Editing a nanobody against a Zeaxanthinibacter NIL domain

The surface covered by this nanobody was a helix rich in charged side chains, together with a neighbouring strand and the loop leading into it. It belonged to a NIL domain-containing protein from Zeaxanthinibacter, and the sequence used may be just one domain.

Target: MKVLAHVKDFSSISDKMKIQRNLSKIMNVRILDSDLHTQALTILCGNEFALEQAIRELDRIGLPATFQVLNGQKRSSERSPQPVI

Starting nanobody: QVQLQESGGGLVQPGGSLRLSCAASGRTSSGYYSGWFRQAPGKGREFVASIRWDGGSTDYTDSVKGRFTISRDNAKNTMYLQMNNLKPEDTATYYCARFLTSDRIFTEETVLHWGQGTQVTVSS

Backbone model:
Amino acid sequence: MKVLAHVKDFSSISDKMKIQRNLSKIMNVRILDSDLHTQALTILCGNEFALEQAIRELDRIGLPATFQVLNGQKRSSERSPQPVI
Amino acid sequence: QVQLQESGGGLVQPGGSLRLSCAASGRTSSGYYSGWFRQAPGKGREFVASIRWDGGSTDYTDSVKGRFTISRDNAKNTMYLQMNNLKPEDTATYYCARFLTSDRIFTEETVLHWGQGTQVTVSS
Repeated sequence: MKVLAHVKDFSSISDKMKIQRNLSKIMNVRILDSDLHTQALTILCGNEFALEQAIRELDRIGLPATFQVLNGQKRSSERSPQPVI
Repeated sequence: QVQLQESGGGLVQPGGSLRLSCAASGRTSSGYYSGWFRQAPGKGREFVASIRWDGGSTDYTDSVKGRFTISRDNAKNTMYLQMNNLKPEDTATYYCARFLTSDRIFTEETVLHWGQGTQVTVSS
């Protein structure tokens, strides 16, 4: 699952390095992008448990966040070969 | 997939008490933050209370502070809302929720899973 995090206290390159170092240790979590100017972090989580670990870790390092699961526009071939709708 | 099921709603007189329960089922925890929303007839859902997974942080909407207490029992995978000194304005359908937040922003947009809802009616 692709997840957008808004990290309200994300304000420095030091914060960016903390995020990279600590989230890279979590199984099934991969950082896709981080943007200091928008205070945004985009991550790929393999499951809800990985997402919960990322939420917990960001809080532990003093960078609490609000998360949004990105459903976006889905092409039928990517989501499922479902014949309807 | 987590399923949330509320219970404990009912009819009560003003000044009375109810205890709501929210049982989470499935293989995962109920989430980092969980809590309660309520919806009165003809109105939108509003936040009531939240609790962190370890019970170490709670938040309440102003109108329920001092009257409502949120708690959890992780061994039973169950969250509770003790509602005391109930008022007619507390009449609503109450929903348990699992949040996607650690910055304590509790809105409908930050909810991953909703319960089915339980009716609470406070009437003379």

Residues are numbered sequentially along each chain, without an antibody numbering scheme. All structures and effects came from comparing predicted interfaces, and none was measured.

At the start, the binder's CDR1 and CDR2 loops met the target helix, with S29 at target E52, Y32 across target I55, R56 and D59, and W53 against target R56. In CDR3, R98 formed salt bridges with target E48 and E52, while residues 100 to 103 followed target P64 to F67. Each variant was compared with the incumbent, the best design up to that point.

The first variant, S102T, was classed as strongly affinity-reducing in the prediction. The CDR3 serine had rested against target D59 and hydrogen-bonded to the backbone of target A65. Threonine keeps the hydroxyl and adds only a methyl, yet no reliable pose emerged, suggesting little room for branching here.

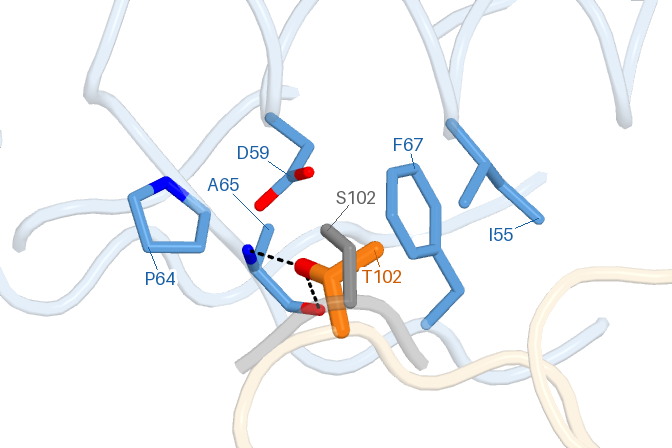
S102T near target D59, P64 and A65, with the old side chain gray, the new one orange and target residues blue. In every panel, a dashed line is a polar contact in that particular model; only those that persist from model to model count as bonds in the text.

Per the run, W53D with L100Y appeared to compromise predicted binding severely. W53 had covered target R56, and L100 had nestled against target L51 and F67. The variant could not be placed with confidence. Lost aromatic packing or an oversized tyrosine could each have been responsible.

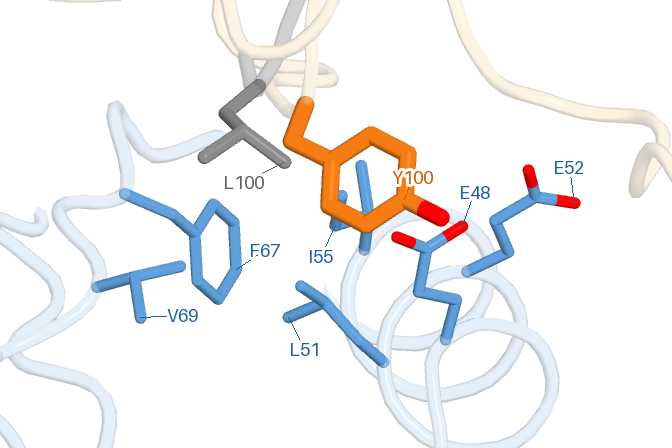
L100Y overlaid on the incumbent's pose, near target L51, I55 and F67.

Computed for S30R, Y32A, F99L and L112Y together: tighter binding. In CDR3, L112 had only grazed the target, whereas tyrosine reached target L51 and hydrogen-bonded to target E52, a natural job for a hydroxyl-bearing ring. A32 kept target I55 but gave up target R56 and D59, and binder R52 gained a salt bridge to that aspartate. R30 brushed the helix, and position 99 still made no steady contact. No edit could take sole credit, and all four entered the incumbent.

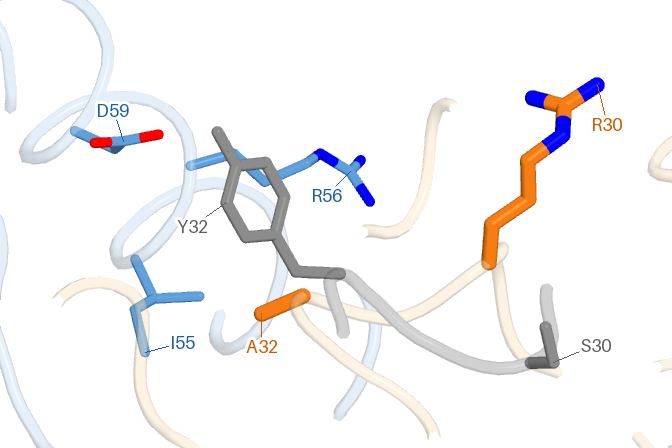
Y32A and S30R, with target I55, R56 and D59.

T110E fell in the strongly affinity-reducing class of predictions. This CDR3 threonine had leaned on target T66, and glutamate left no dependable pose. A longer, charged side chain may have been hard to fit against the strand.

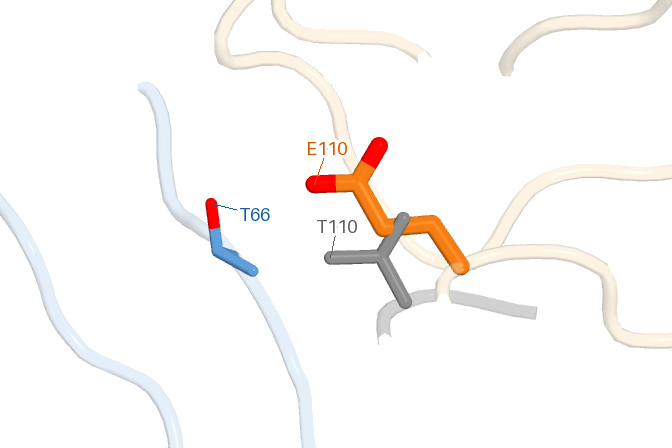
T110E beside target T66.

The combination R30D, L100M, S102I and D103M appeared to damage modelled binding badly, and its pose was uncertain. It reversed a charge near target E52 and altered the stretch that followed the target backbone, removing the side chains with which S102 and D103 hydrogen-bonded to target A65 and T66. The blame could not be divided.

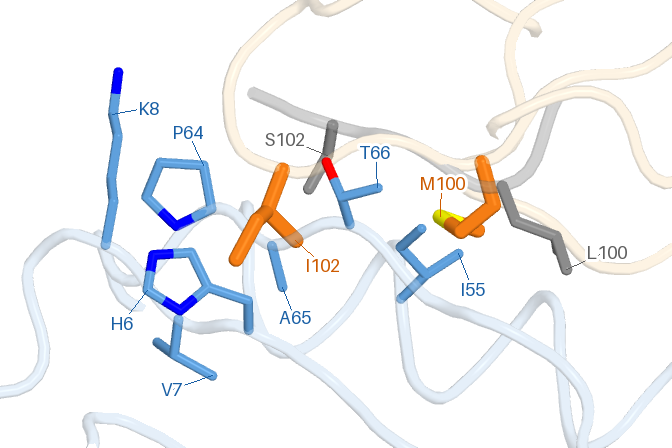
S102I and L100M overlaid on the incumbent's pose, with target I55, P64, A65 and T66.

For D103Y, the computation gave much weaker binding. The aspartate had sat against target K8, P64 and A65 and hydrogen-bonded to target T66. A small acid plausibly suited that spot beside a lysine better than a large neutral ring, with which no convincing complex formed.

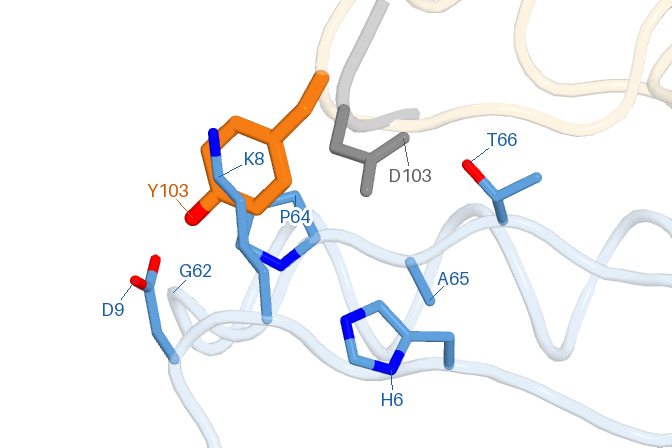
D103Y overlaid on the incumbent's pose, near target K8, P64 and T66.

R30L was predicted to be affinity-reducing. The arginine had only skimmed target E52 and R56, but leucine made no lasting contact and the pose shifted. Binder S29 lost its hold on target F49 and E52, although R98 regained a salt bridge to target E48. Arginine may therefore have helped position CDR1 despite its light touch.

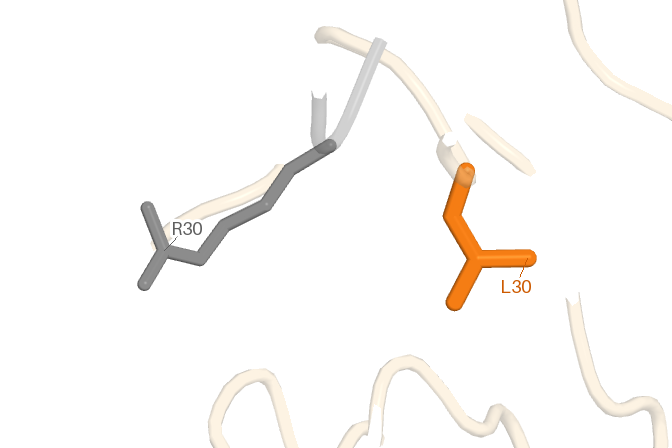
R30L with the incumbent overlaid on the new pose, and no target residue close enough to draw.

In the model, S29R with S102H appeared to undermine binding severely. The serines had hydrogen-bonded to target E52 and A65 respectively, and no trustworthy pose survived their replacement. Crowding was plausible at either site, and the bulk at 102 fitted the earlier threonine result.

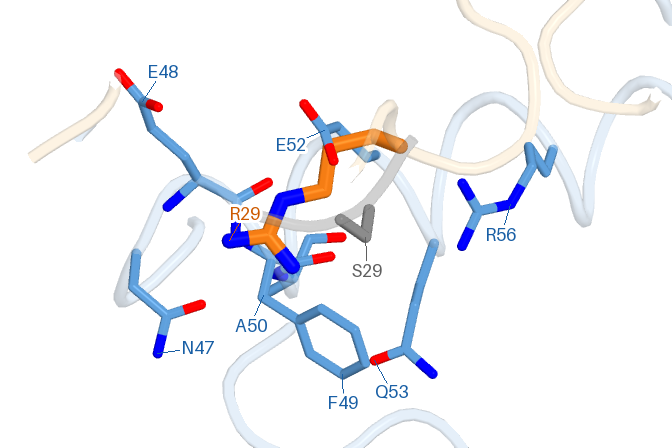
S29R overlaid on the incumbent's pose, near target E48, F49 and E52.

Computed for R30S, A32Y, S34T and Y112L: weaker binding. This largely undid the earlier gain. Y32 recovered target R56 and D59, but binder R52 lost its salt bridge, and L112 lay against target E48 without tyrosine's hydrogen bond to target E52. Neither S30 nor T34 held a contact. Restoring the CDR1 ring apparently did not cover the losses.

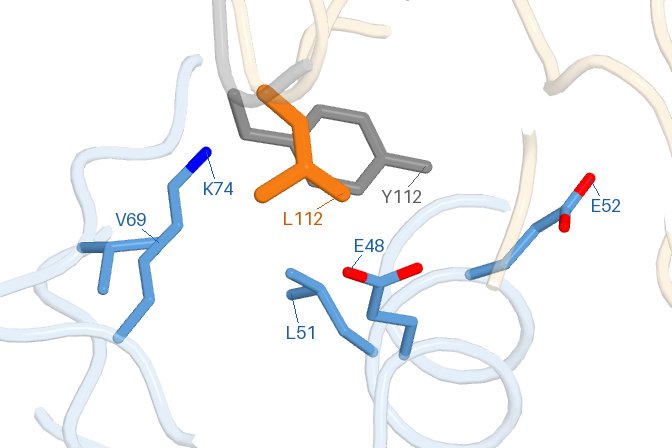
Y112L, with target E48, L51 and E52.

L100M was classed as affinity-enhancing in the prediction. Methionine preserved leucine's packing with target L51 and F67 and its backbone bond to F67, and extended to target Q68 and V69. Its longer, flexible chain probably followed this largely hydrophobic patch better. The edit joined the incumbent, showing that an edit from a losing combination can still be useful alone.

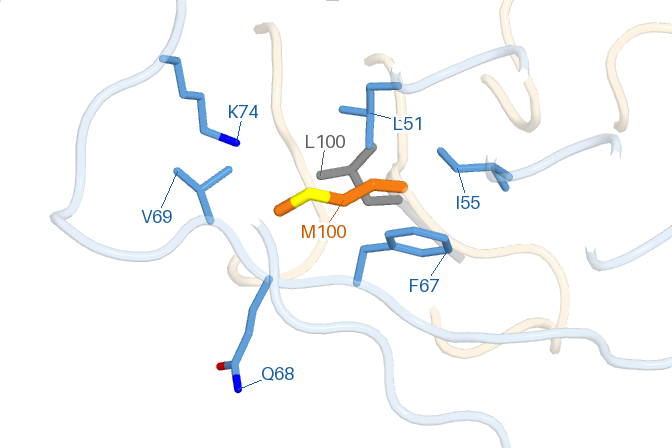
L100M, with target L51, F67, Q68 and V69.

Per the run, T101I, S102T, D103F and Y112W appeared to weaken predicted binding greatly, with no credible pose. T101 and D103 gave up the polar groups that had bonded to target T66, and Y112 the hydroxyl suited to target E52. S102T had already been damaging alone, so little could be learned about the others.

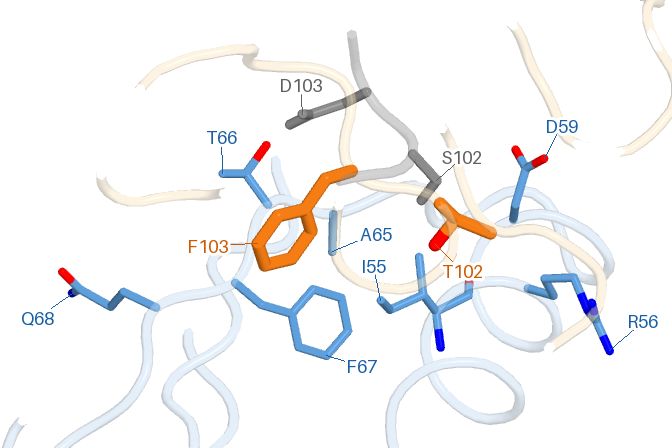
D103F and S102T overlaid on the incumbent's pose, with target D59, A65 and T66.

Much weaker binding was computed for W53Q with S102M. The edits removed the ring lying on target R56 and the hydroxyl by target A65, and the complex was left unresolved. Methionine is unbranched, so size or polarity might also matter at 102, though W53Q clouded that inference.

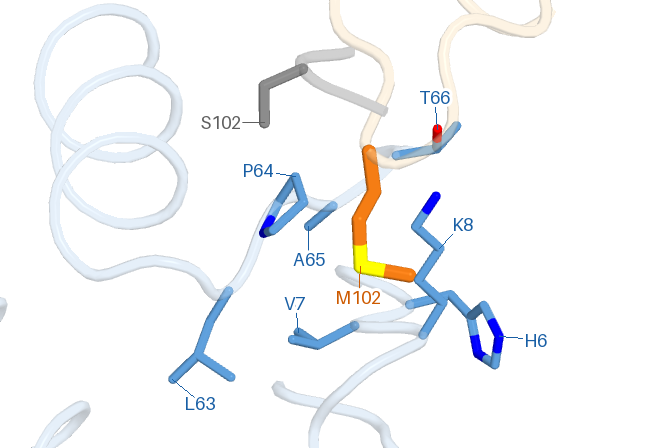
S102M overlaid on the incumbent's pose, near target P64, A65 and T66.

I105E came out as affinity-neutral in the prediction. Glutamate lay against target T66 as isoleucine had, suggesting that this CDR3 contact did not need a hydrophobic side chain. Binder T101 gained a hydrogen bond to the target A65 backbone, while Y112 slipped off target L51. The edit was not retained.

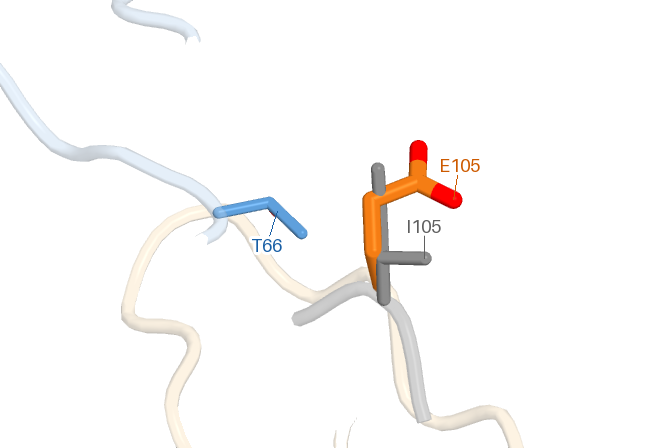
I105E beside target T66.

A32F, M100L, T110N and Y112L together appeared to reduce modelled binding sharply. F32 spread over target I55, R56 and D59, and N110 still met target T66. However, L100 fell short of target Q68 and V69, and both the bond from position 112 and the R98 salt bridge to target E52 disappeared. Those losses probably outweighed the added packing.

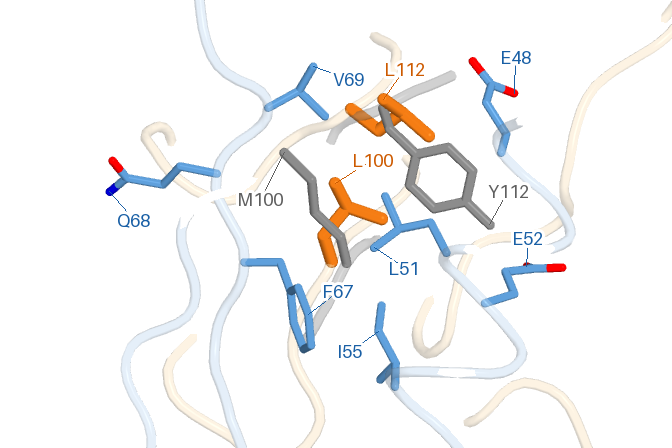
M100L and Y112L, with target L51, E52, F67 and V69.

Computed for S29N, M100V, D103Y and T110I: far weaker binding. The original residues had met target E52, V69, K8 and T66, among others, and the variant found no secure placement. Valine's short reach may have hurt, but D103Y had been enough for such a drop by itself.

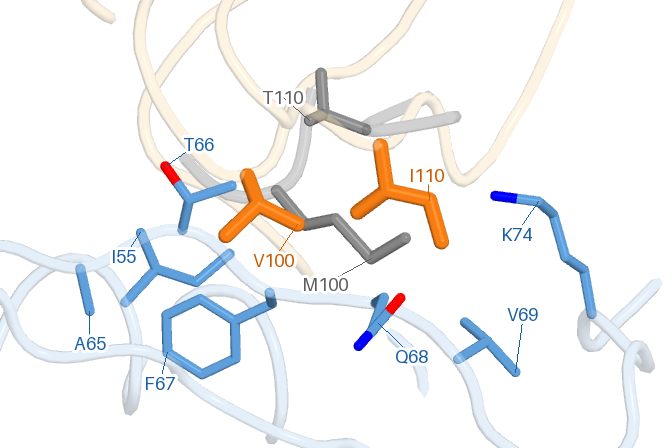
M100V and T110I overlaid on the incumbent's pose, with target T66, F67 and V69.

The prediction classed G56D with M100L as strongly affinity-reducing. Leucine kept target L51 and F67 but again lost target Q68 and V69. Binder position 56, in CDR2, made no steady contact as either residue. Replacing glycine may have strained the loop, but the contacts did not explain the size of the fall.

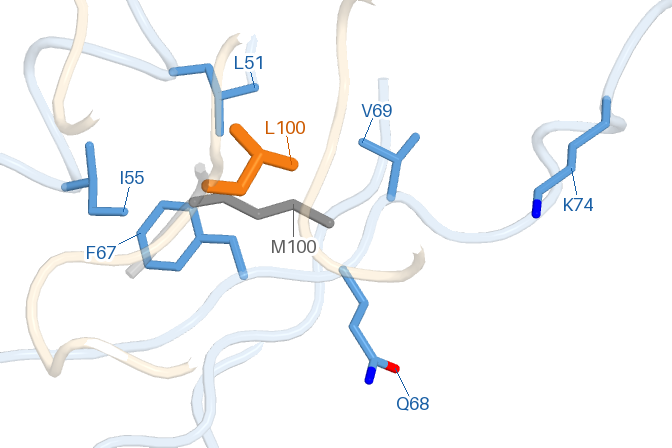
M100L, with target L51, F67, Q68 and V69.

D103F appeared to compromise predicted binding heavily. Like tyrosine, phenylalanine replaced the acid beside target K8 and T66 and gave no reliable pose. With or without a hydroxyl, a ring seemed unsuitable, whether through its bulk or the missing charge.

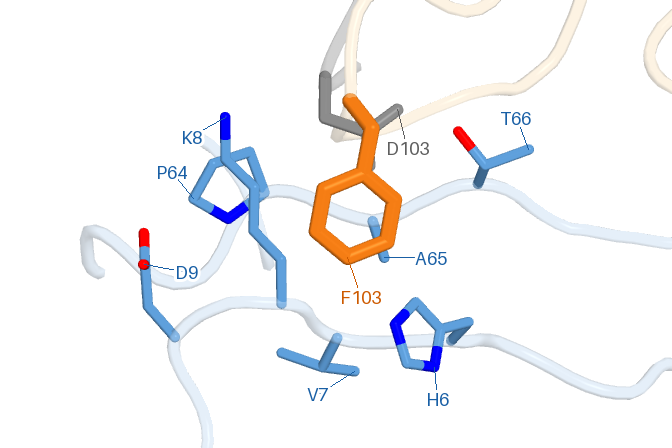
D103F overlaid on the incumbent's pose, near target K8, P64 and T66.

For G31F, computed binding was much weaker. This CDR1 glycine had hydrogen-bonded through its backbone to target R56, and phenylalanine left the pose in doubt. That close approach may have needed glycine's smallness or its freedom to bend.

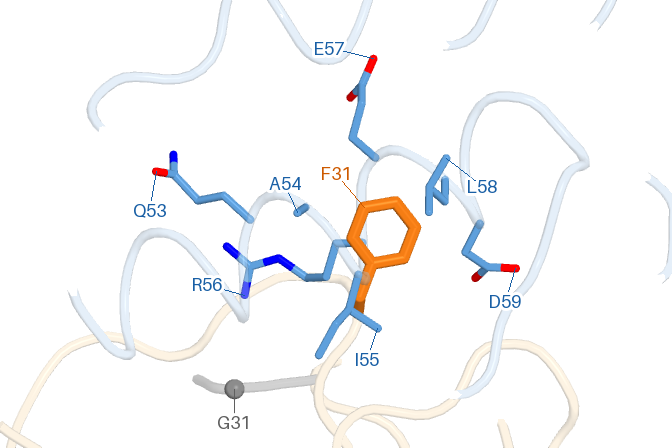
G31F overlaid on the incumbent's pose, near target I55, R56 and D59.

I105E with F106Y was predicted to be strongly affinity-enhancing. E105 still rested on target T66, and position 106 had no steady contact before or after. Elsewhere, binder Y33 gained packing and a hydrogen bond with target D59, while S29 left target F49, Y112 left target L51 and D103 lost its backbone bond to target A65. Since I105E alone had been neutral, the gain pointed to F106Y or the pairing, perhaps acting through loop shape. Both edits were kept.

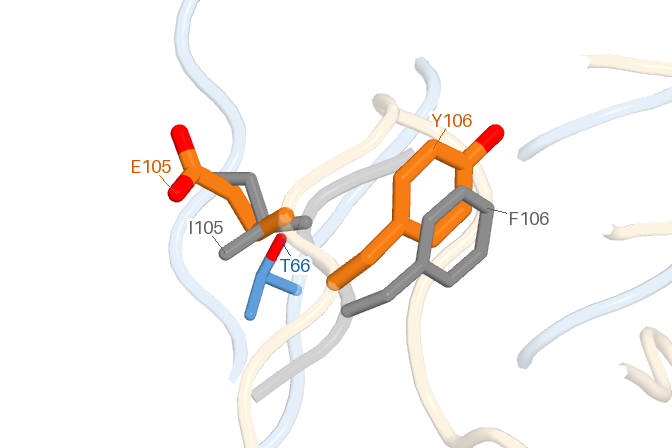
I105E and F106Y, with target T66.

That variant was the best overall, with a confidently modelled interface and far better predicted binding than the start. It carried S30R, Y32A, F99L, L100M, I105E, F106Y and L112Y.

Final nanobody: QVQLQESGGGLVQPGGSLRLSCAASGRTSRGAYSGWFRQAPGKGREFVASIRWDGGSTDYTDSVKGRFTISRDNAKNTMYLQMNNLKPEDTATYYCARLMTSDREYTEETVYHWGQGTQVTVSS

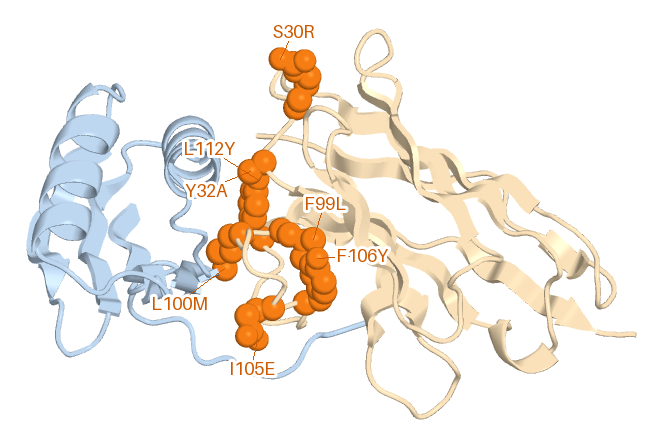
The final complex, with the target pale blue, the binder pale orange and side chains differing from the start as orange spheres.

Along the target's loop and strand, the predictions favored a close-fitting CDR3: methionine at 100 reaching target F67 and V69, serine at 102 against the target A65 backbone, and aspartate at 103 between target K8 and T66. Threonine at 101 also bonded to target T66, though it was never tested alone.

On the helix, they favored hydrogen-bond donors and positive charge facing the acids, with binder S29, R98 and Y112 at target E52, H113 at target E48 and Y33 at target D59. Binder G31 and W53 met target R56, and alanine at 32 sufficed for target I55. Arginine was preferred to leucine at 30 despite lying near the like-charged target R56, and E105 with Y106 was favored as a pair. The clearest things to avoid were even a modest enlargement at 102, aromatic rings at 31 or 103, and glutamate at 110.